Q: The target is the heme-degrading monooxygenase HmoA from Pseudomonadota: MIATIWRFRVRPEMATEFARAYGPRGDWVHLFERAPGYAGTELLKLHGEPATWLTIDRWQSEAHYAHAKASLADEYAALDRRCEAYTYDETWLGLHTVID

The starting binder is a nanobody: AVQLQASGGGFVQPGGSLRLSCAASGFTFSDYAMGWFRQAPGKEREFVSYINPSGDTTYYEDSVKGRFTISRDNSKNTVYLQMNSLRAEDTATYYCAAIGLGGRSDRGRTYWGQGTQVTVSS

Backbone model:
Amino acid sequence: MIATIWRFRVRPEMATEFARAYGPRGDWVHLFERAPGYAGTELLKLHGEPATWLTIDRWQSEAHYAHAKASLADEYAALDRRCEAYTYDETWLGLHTVID
Amino acid sequence: AVQLQASGGGFVQPGGSLRLSCAASGFTFSDYAMGWFRQAPGKEREFVSYINPSGDTTYYEDSVKGRFTISRDNSKNTVYLQMNSLRAEDTATYYCAAIGLGGRSDRGRTYWGQGTQVTVSS
């Protein structure tokens, strides 16, 4: 099991749209559920910093994640482009091995 | 402009071998994972093999394990697929892909090559 983690700085006027798209029932989950090995998304909001949010996306393996990005590339890019308006910073915190 | 040029396909008898190459340009090759995919006529494109950016993690579809070997040379911006013990079911167009694992801009994009034909027949 791996996890990919993103940190976002969300525009205050777009916070509702961001949470709708990136939440556990949102547009990204709807897209990723079509790919083998997807294991869910958590959306977190940092206490004391209302613009700072994290997503944690889980995949069975790095290969499943890479396969999903390749197979869904056009739809991924279209959704990513639409979502650019919601944030003013995005930082990829990398791939992580989930330790049981 | 990003380019992925796959080559090395051809006609081969069952049990034979081929080595595919995919030369890349227009991006920082060492930042990208690389994959091989294949598509047979009338079928959807399917995953074959994956190699991470540093080359120390590989993965193979079950039907090709032990027969195919993916490798990369980051100094030559090239990914390879060594295909041994070829079978008729391996007949397909083979595509390489550069897969951005991070970043939503250029580093997060997936790029596709045009493909090279592999035909395994008596």

Where do they meet?

A: Mainly along a helical stretch of the target, E62 to E84, and at strand residues including W6, E90 and W92. The nanobody uses its CDR2 and CDR3 loops, plus framework residues F37, F47 and W112. Numbering is sequential along each chain, not an antibody scheme. All structures and effects on binding here are computed, not measured.

Q: Each mutant builds on the best design so far, the parent. What do Y50G and L101F do?

A: They are predicted to be very harmful. In CDR2, Y50 hydrogen-bonds to target E62 and lies against A63 and A66. In CDR3, L101 nestles against target Y65, A66 and W92. The mutant has no reliable pose, so losing the tyrosine ring and crowding the leucine's site are only possible explanations.

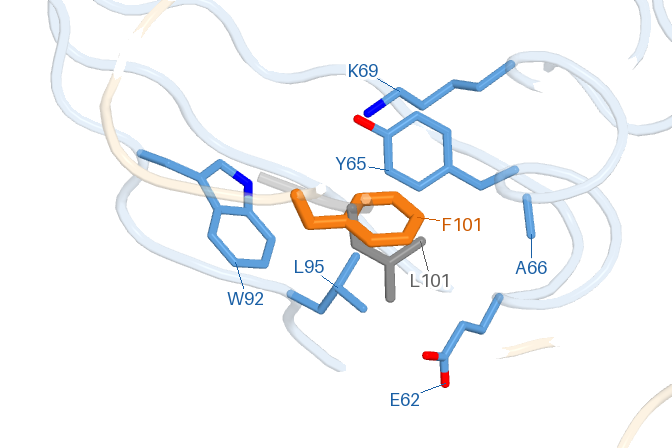
L101F near target Y65, A66 and W92, with the old side chain gray, the new one orange and target residues blue. The close-ups each come from a single predicted structure, whose polar contacts are dashed; only those that persist from model to model count as bonds in the text.

Q: What about I99M and T110R, both in CDR3?

A: This pair is also predicted to be very harmful. Binder I99 covers target A66 and A70, while T110 meets target A70 and A73 and hydrogen-bonds to the K69 backbone. No dependable complex emerges; longer side chains may fit poorly against this alanine-rich face.

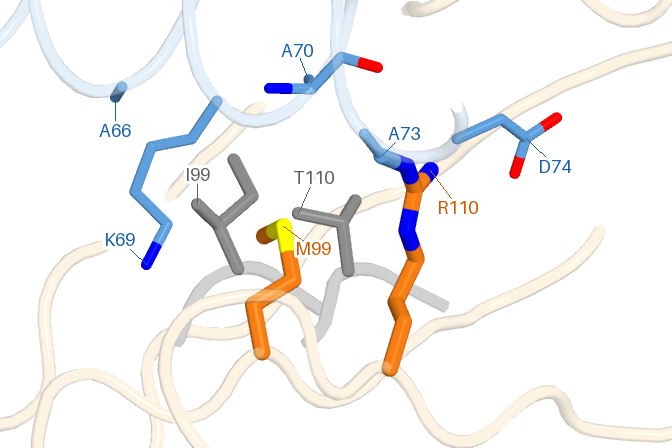
I99M and T110R near target A66, K69, A70 and A73.

Q: And L101F with G103Y?

A: The prediction is harmful. In the parent, L101 rests on target W92, and nearby G103 just grazes target W6 and W92. Two added rings might overcrowd this part of CDR3, but the mutant's placement is uncertain.

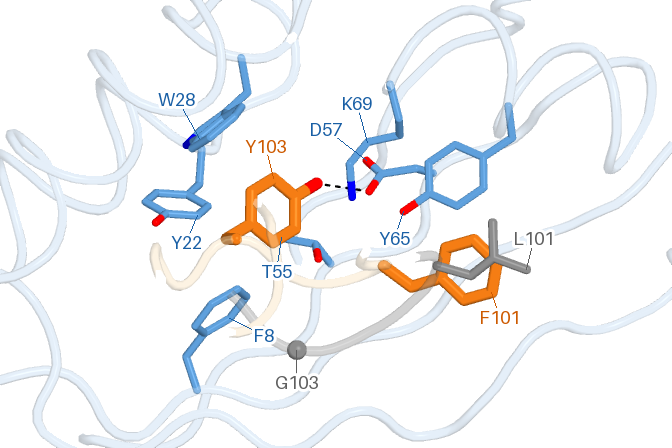
L101F and G103Y with target residues including W28, Y65 and K69.

Q: How do Y50R and G103E fare?

A: They are predicted to be strongly harmful. Arginine replaces the ring that bonds to target E62, and glutamate puts a charge where glycine skirted target tryptophans. Arginine could in principle pair with E62, but no trustworthy pose supports that.

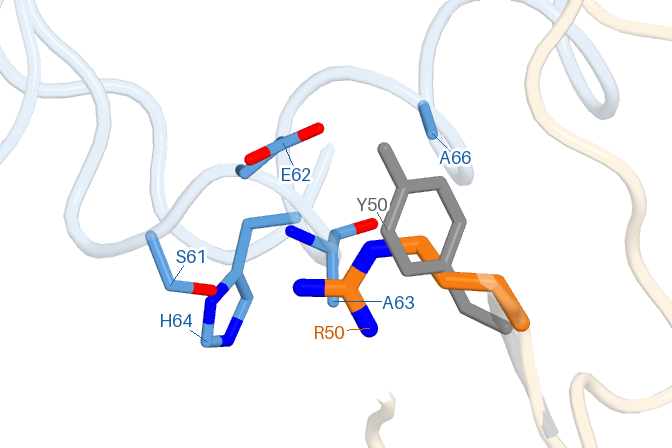
Y50R laid onto the parent's pose, near target E62, A63 and A66.

Q: What happens with T57K and G102L?

A: A harmful effect is predicted. T57 in CDR2 only brushes target E62, as G102 in CDR3 does target W6 and W92. The mutant cannot be placed reliably, and such faint contacts do not explain the loss.

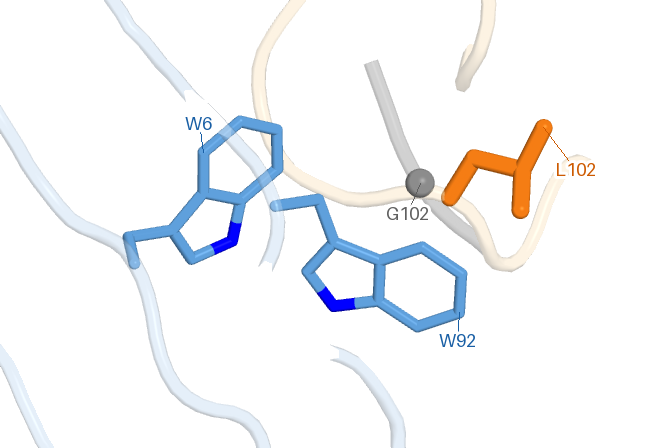
G102L beside target W6 and W92.

Q: And T57S with R109Y?

A: These are predicted to be very helpful, and both pass into the new parent. Binder S57 still only brushes target E62. In CDR3, R109 had no lasting contact, whereas Y109 lies against target Y76, A77 and D80 and hydrogen-bonds to D80. Binder R107 also gains a salt bridge to target D80 and contact with E84. That suggests the tyrosine matters more, though neither mutation is tested alone.

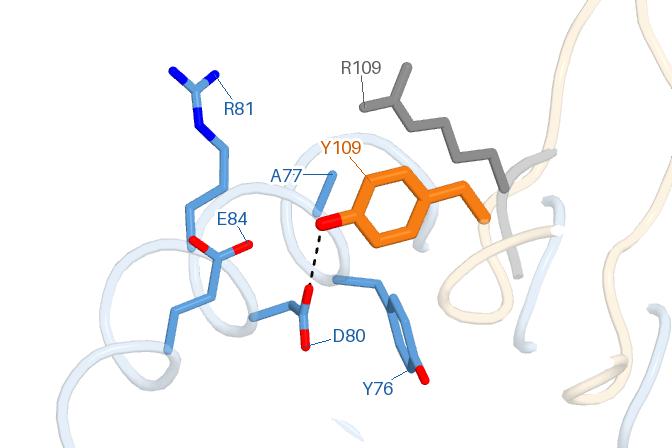
R109Y near target Y76, A77 and D80.

Q: What do Y59D and I99W do to this parent?

A: They are predicted to be very harmful. Y59 in CDR2 covers target A63, and binder I99 covers target A66 and A70. No convincing pose remains. Aspartate may be too polar, and tryptophan too bulky, for these small nonpolar patches.

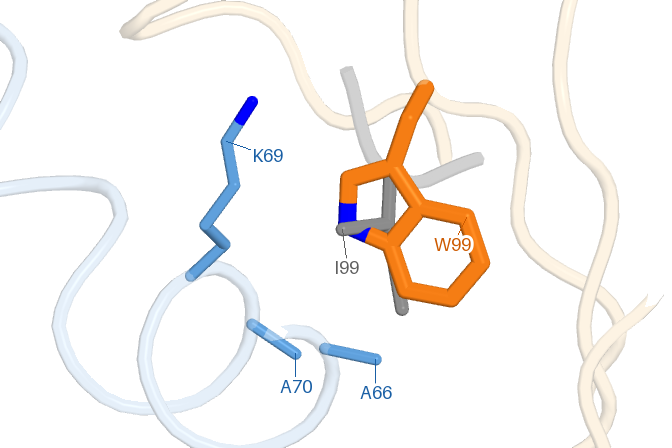
I99W near target A66, K69 and A70.

Q: How about N52R with T110E?

A: The computed effect is very harmful. N52 in CDR2 scarcely reaches target E62, while binder T110 bonds to the backbone of target K69. The new charges look complementary to those residues, yet the mutant has no settled pose. Opposite charges help only if the geometry lets them meet.

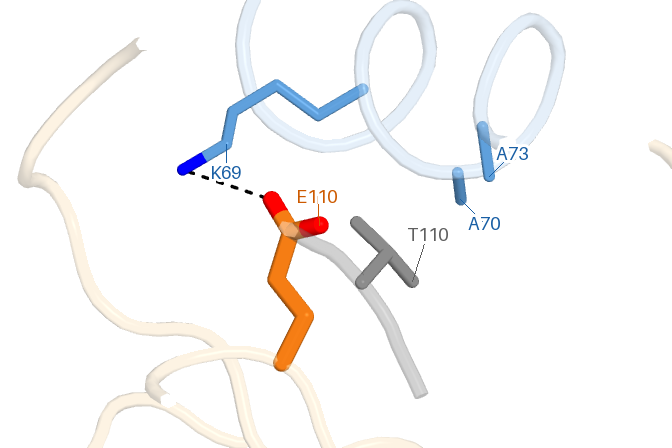
T110E beside target K69, A70 and A73.

Q: What of G103Y and T110A?

A: Together they are predicted to be harmful. Binder Y103 finds no steady partner, and A110 keeps contact with target A70 but loses the threonine's hydrogen bond. The pose shifts: binder W112 gains a bond to the target A70 backbone, while binder R107 leaves target D80 and E84. Those losses may outweigh the gain.

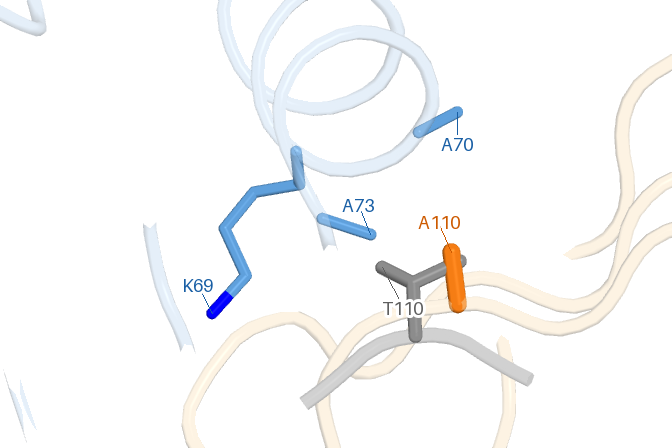
T110A beside target K69, A70 and A73.

Q: And L101E with Y109V?

A: That combination is predicted to be very harmful. Glutamate replaces the leucine lying against target Y65 and W92, and valine cannot make the tyrosine's hydrogen bond to target D80. Burying a charge among aromatic rings is a plausible cost, but there is no reliable pose to confirm it.

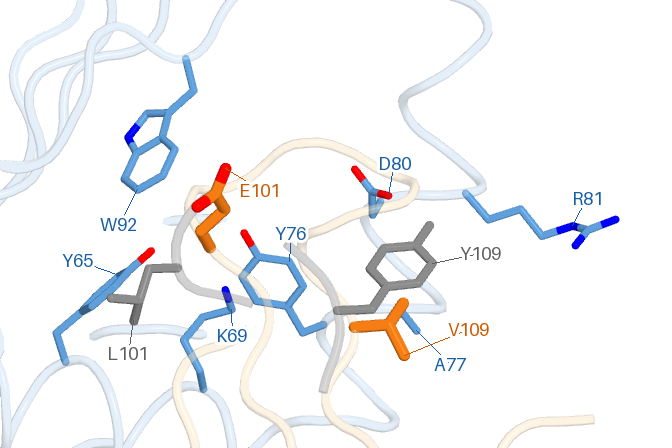
L101E and Y109V with target Y65, Y76, D80 and W92.

Q: What comes of N52K and L101D?

A: They too are predicted to be very harmful. Binder position 52 had only a glancing contact with target E62, while position 101 again trades nonpolar packing on target Y65, A66 and W92 for an acid. The complex is unresolved, but the pattern suggests this patch prefers leucine.

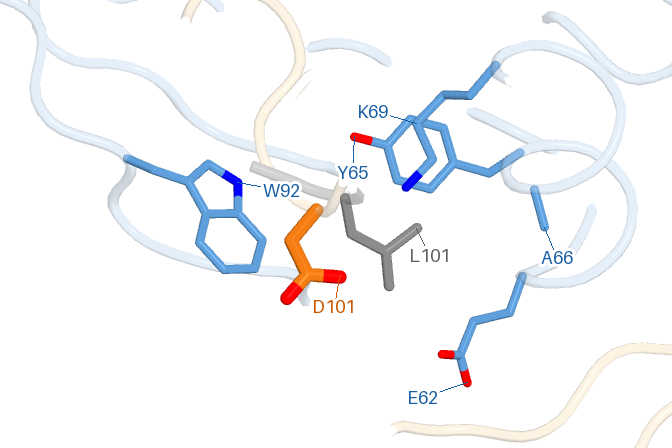
L101D near target Y65, A66 and W92.

Q: How does Y50D with G103F turn out?

A: Very harmful, by prediction. The nanobody shifts, and its D50 hydrogen-bonds to target H67 instead of E62, while F103 only skims target W6 and K69. Binder R45 gains a salt bridge to target D74, but binder F37, Y59 and I99 lose their respective contacts with target A70, A63 and A66. The new polar contacts apparently cannot replace that packing.

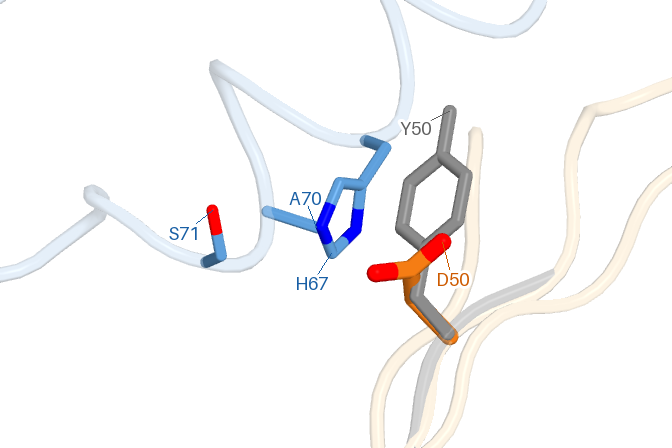
Y50D near target H67, A70 and S71, with the parent laid onto the new pose.

Q: What about Y59R and T110N?

A: The pair is predicted to be highly harmful. Binder R59 stays on target A63 and adds a hydrogen bond to H64. Binder N110 keeps the bond to the target K69 backbone but no longer lies against A70 and A73. Binder R107 and Y109 also lose some packing, so a looser CDR3 may be responsible.

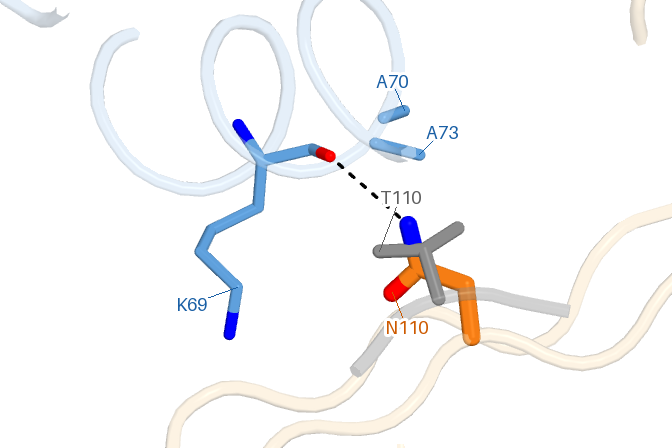
T110N beside target K69, A70 and A73.

Q: And G103W with T110Y?

A: These are predicted to be very harmful. Large rings replace a glycine near target W92 and a threonine close against target A70 and A73. Crowding is a reasonable guess, as no credible pose is available.

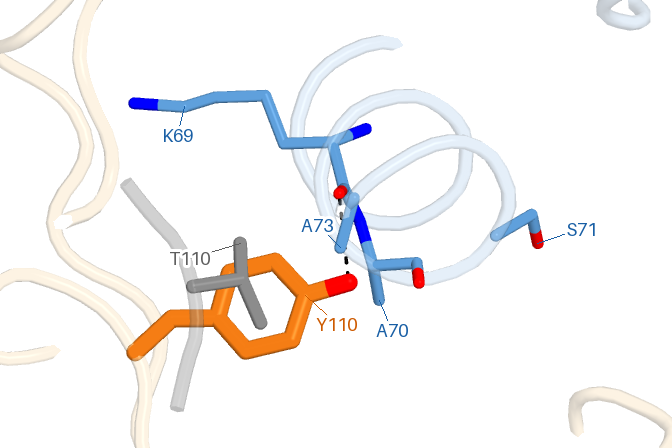
T110Y near target K69, A70, S71 and A73.

Q: What do Y109V and T110A do together?

A: They are predicted to be helpful, and this mutant becomes the parent. Binder V109 gives up target D80 but lies against K69, A73, Y76 and A77, while A110 makes only light contact. The pose shifts: binder R107 leaves target D80 and E84, the backbones of binder L101 and G103 gain hydrogen bonds to target K69, and binder R104 reaches target W6. Each mutation appeared earlier in a harmful pair, so perhaps shrinking both neighbors lets CDR3 settle more favorably.

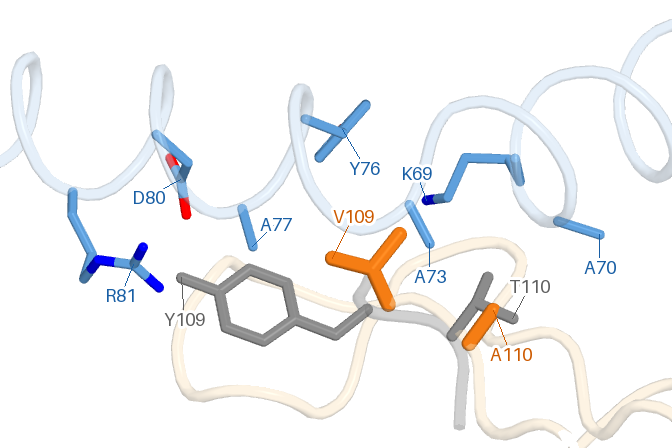
Y109V and T110A with target K69, A73, Y76 and A77.

Q: How do S57K and Y59M fare in CDR2?

A: The prediction is very harmful. Binder K57 forms a salt bridge with target E62, M59 touches target A63 and H64, and binder R104 gains a salt bridge to the target's D57. Binder V109 loses target A77, but the contacts do not explain so large a decline.

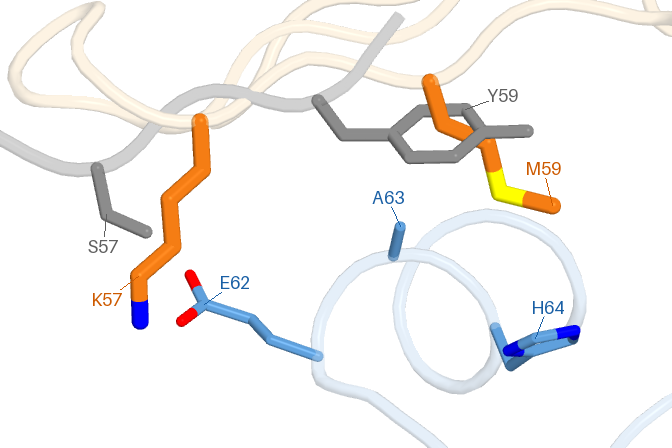
S57K and Y59M near target E62, A63 and H64.

Q: What about L101A and G102Q?

A: They are predicted to be very harmful. Alanine lacks the reach that lets binder L101 cover target Y65, A66 and W92, and glutamine replaces a flexible glycine near target W6 and K69. Either could unsettle the loop, though the mutant's pose is uncertain.

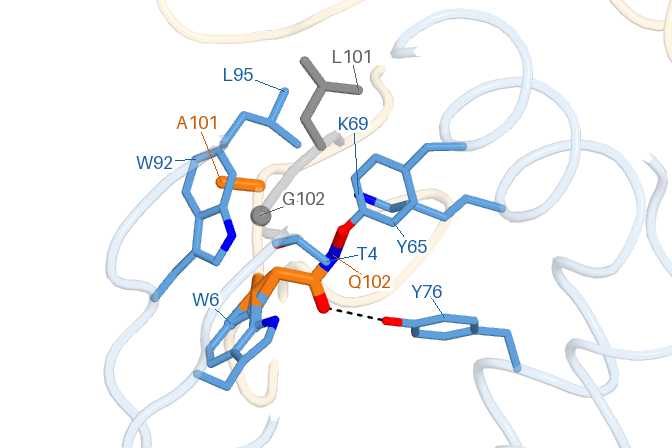
L101A and G102Q with target W6, Y65, K69 and W92.

Q: And S57K with G102Y?

A: A very harmful effect is predicted. Binder K57 again pairs with target E62. Binder Y102 now rests on target W92, which the glycine only grazed, while L101 loses that contact. The tyrosine may displace a better partner, but S57K is shared with another harmful mutant and could also contribute.

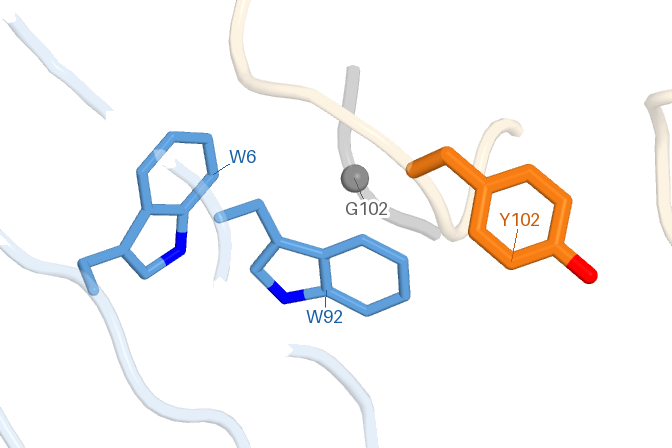
G102Y beside target W6 and W92.

Q: Which design is best overall?

A: The one carrying T57S, R109V and T110A: AVQLQASGGGFVQPGGSLRLSCAASGFTFSDYAMGWFRQAPGKEREFVSYINPSGDSTYYEDSVKGRFTISRDNSKNTVYLQMNSLRAEDTATYYCAAIGLGGRSDRGVAYWGQGTQVTVSS

It is predicted to be far better than the start, with a confidently modelled interface.

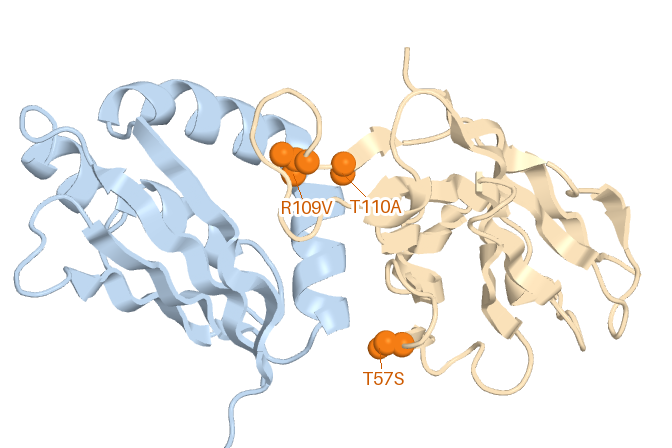
The final complex, with the target pale blue, the binder pale orange and side chains that differ from the start as orange spheres.

Q: What does this target want from a binder?

A: The predictions favor close nonpolar cover of target A63, A66, H67 and A70, supplied by binder I99 and the aromatic F37, F47, Y50, Y59 and W112, with Y50 also bonding to target E62. In CDR3, they favor leucine at 101 against target Y65 and W92, flanked by glycines, with the backbone at 100, 101 and 103 bonding to target K69. Polar groups suit the acidic edge, where binder R104 pairs with target D80 and E90, and binder S105 bonds to target D80 and E84.

At binder positions 109 and 110, valine with alanine does best, followed by tyrosine with threonine. The predictions disfavor mutants that replace Y50, Y59, I99 or L101, enlarge 102, 103 or 110, or add positive charge to CDR2, even when a salt bridge forms. Since the mutations all come in pairs, these single-position preferences remain inferences.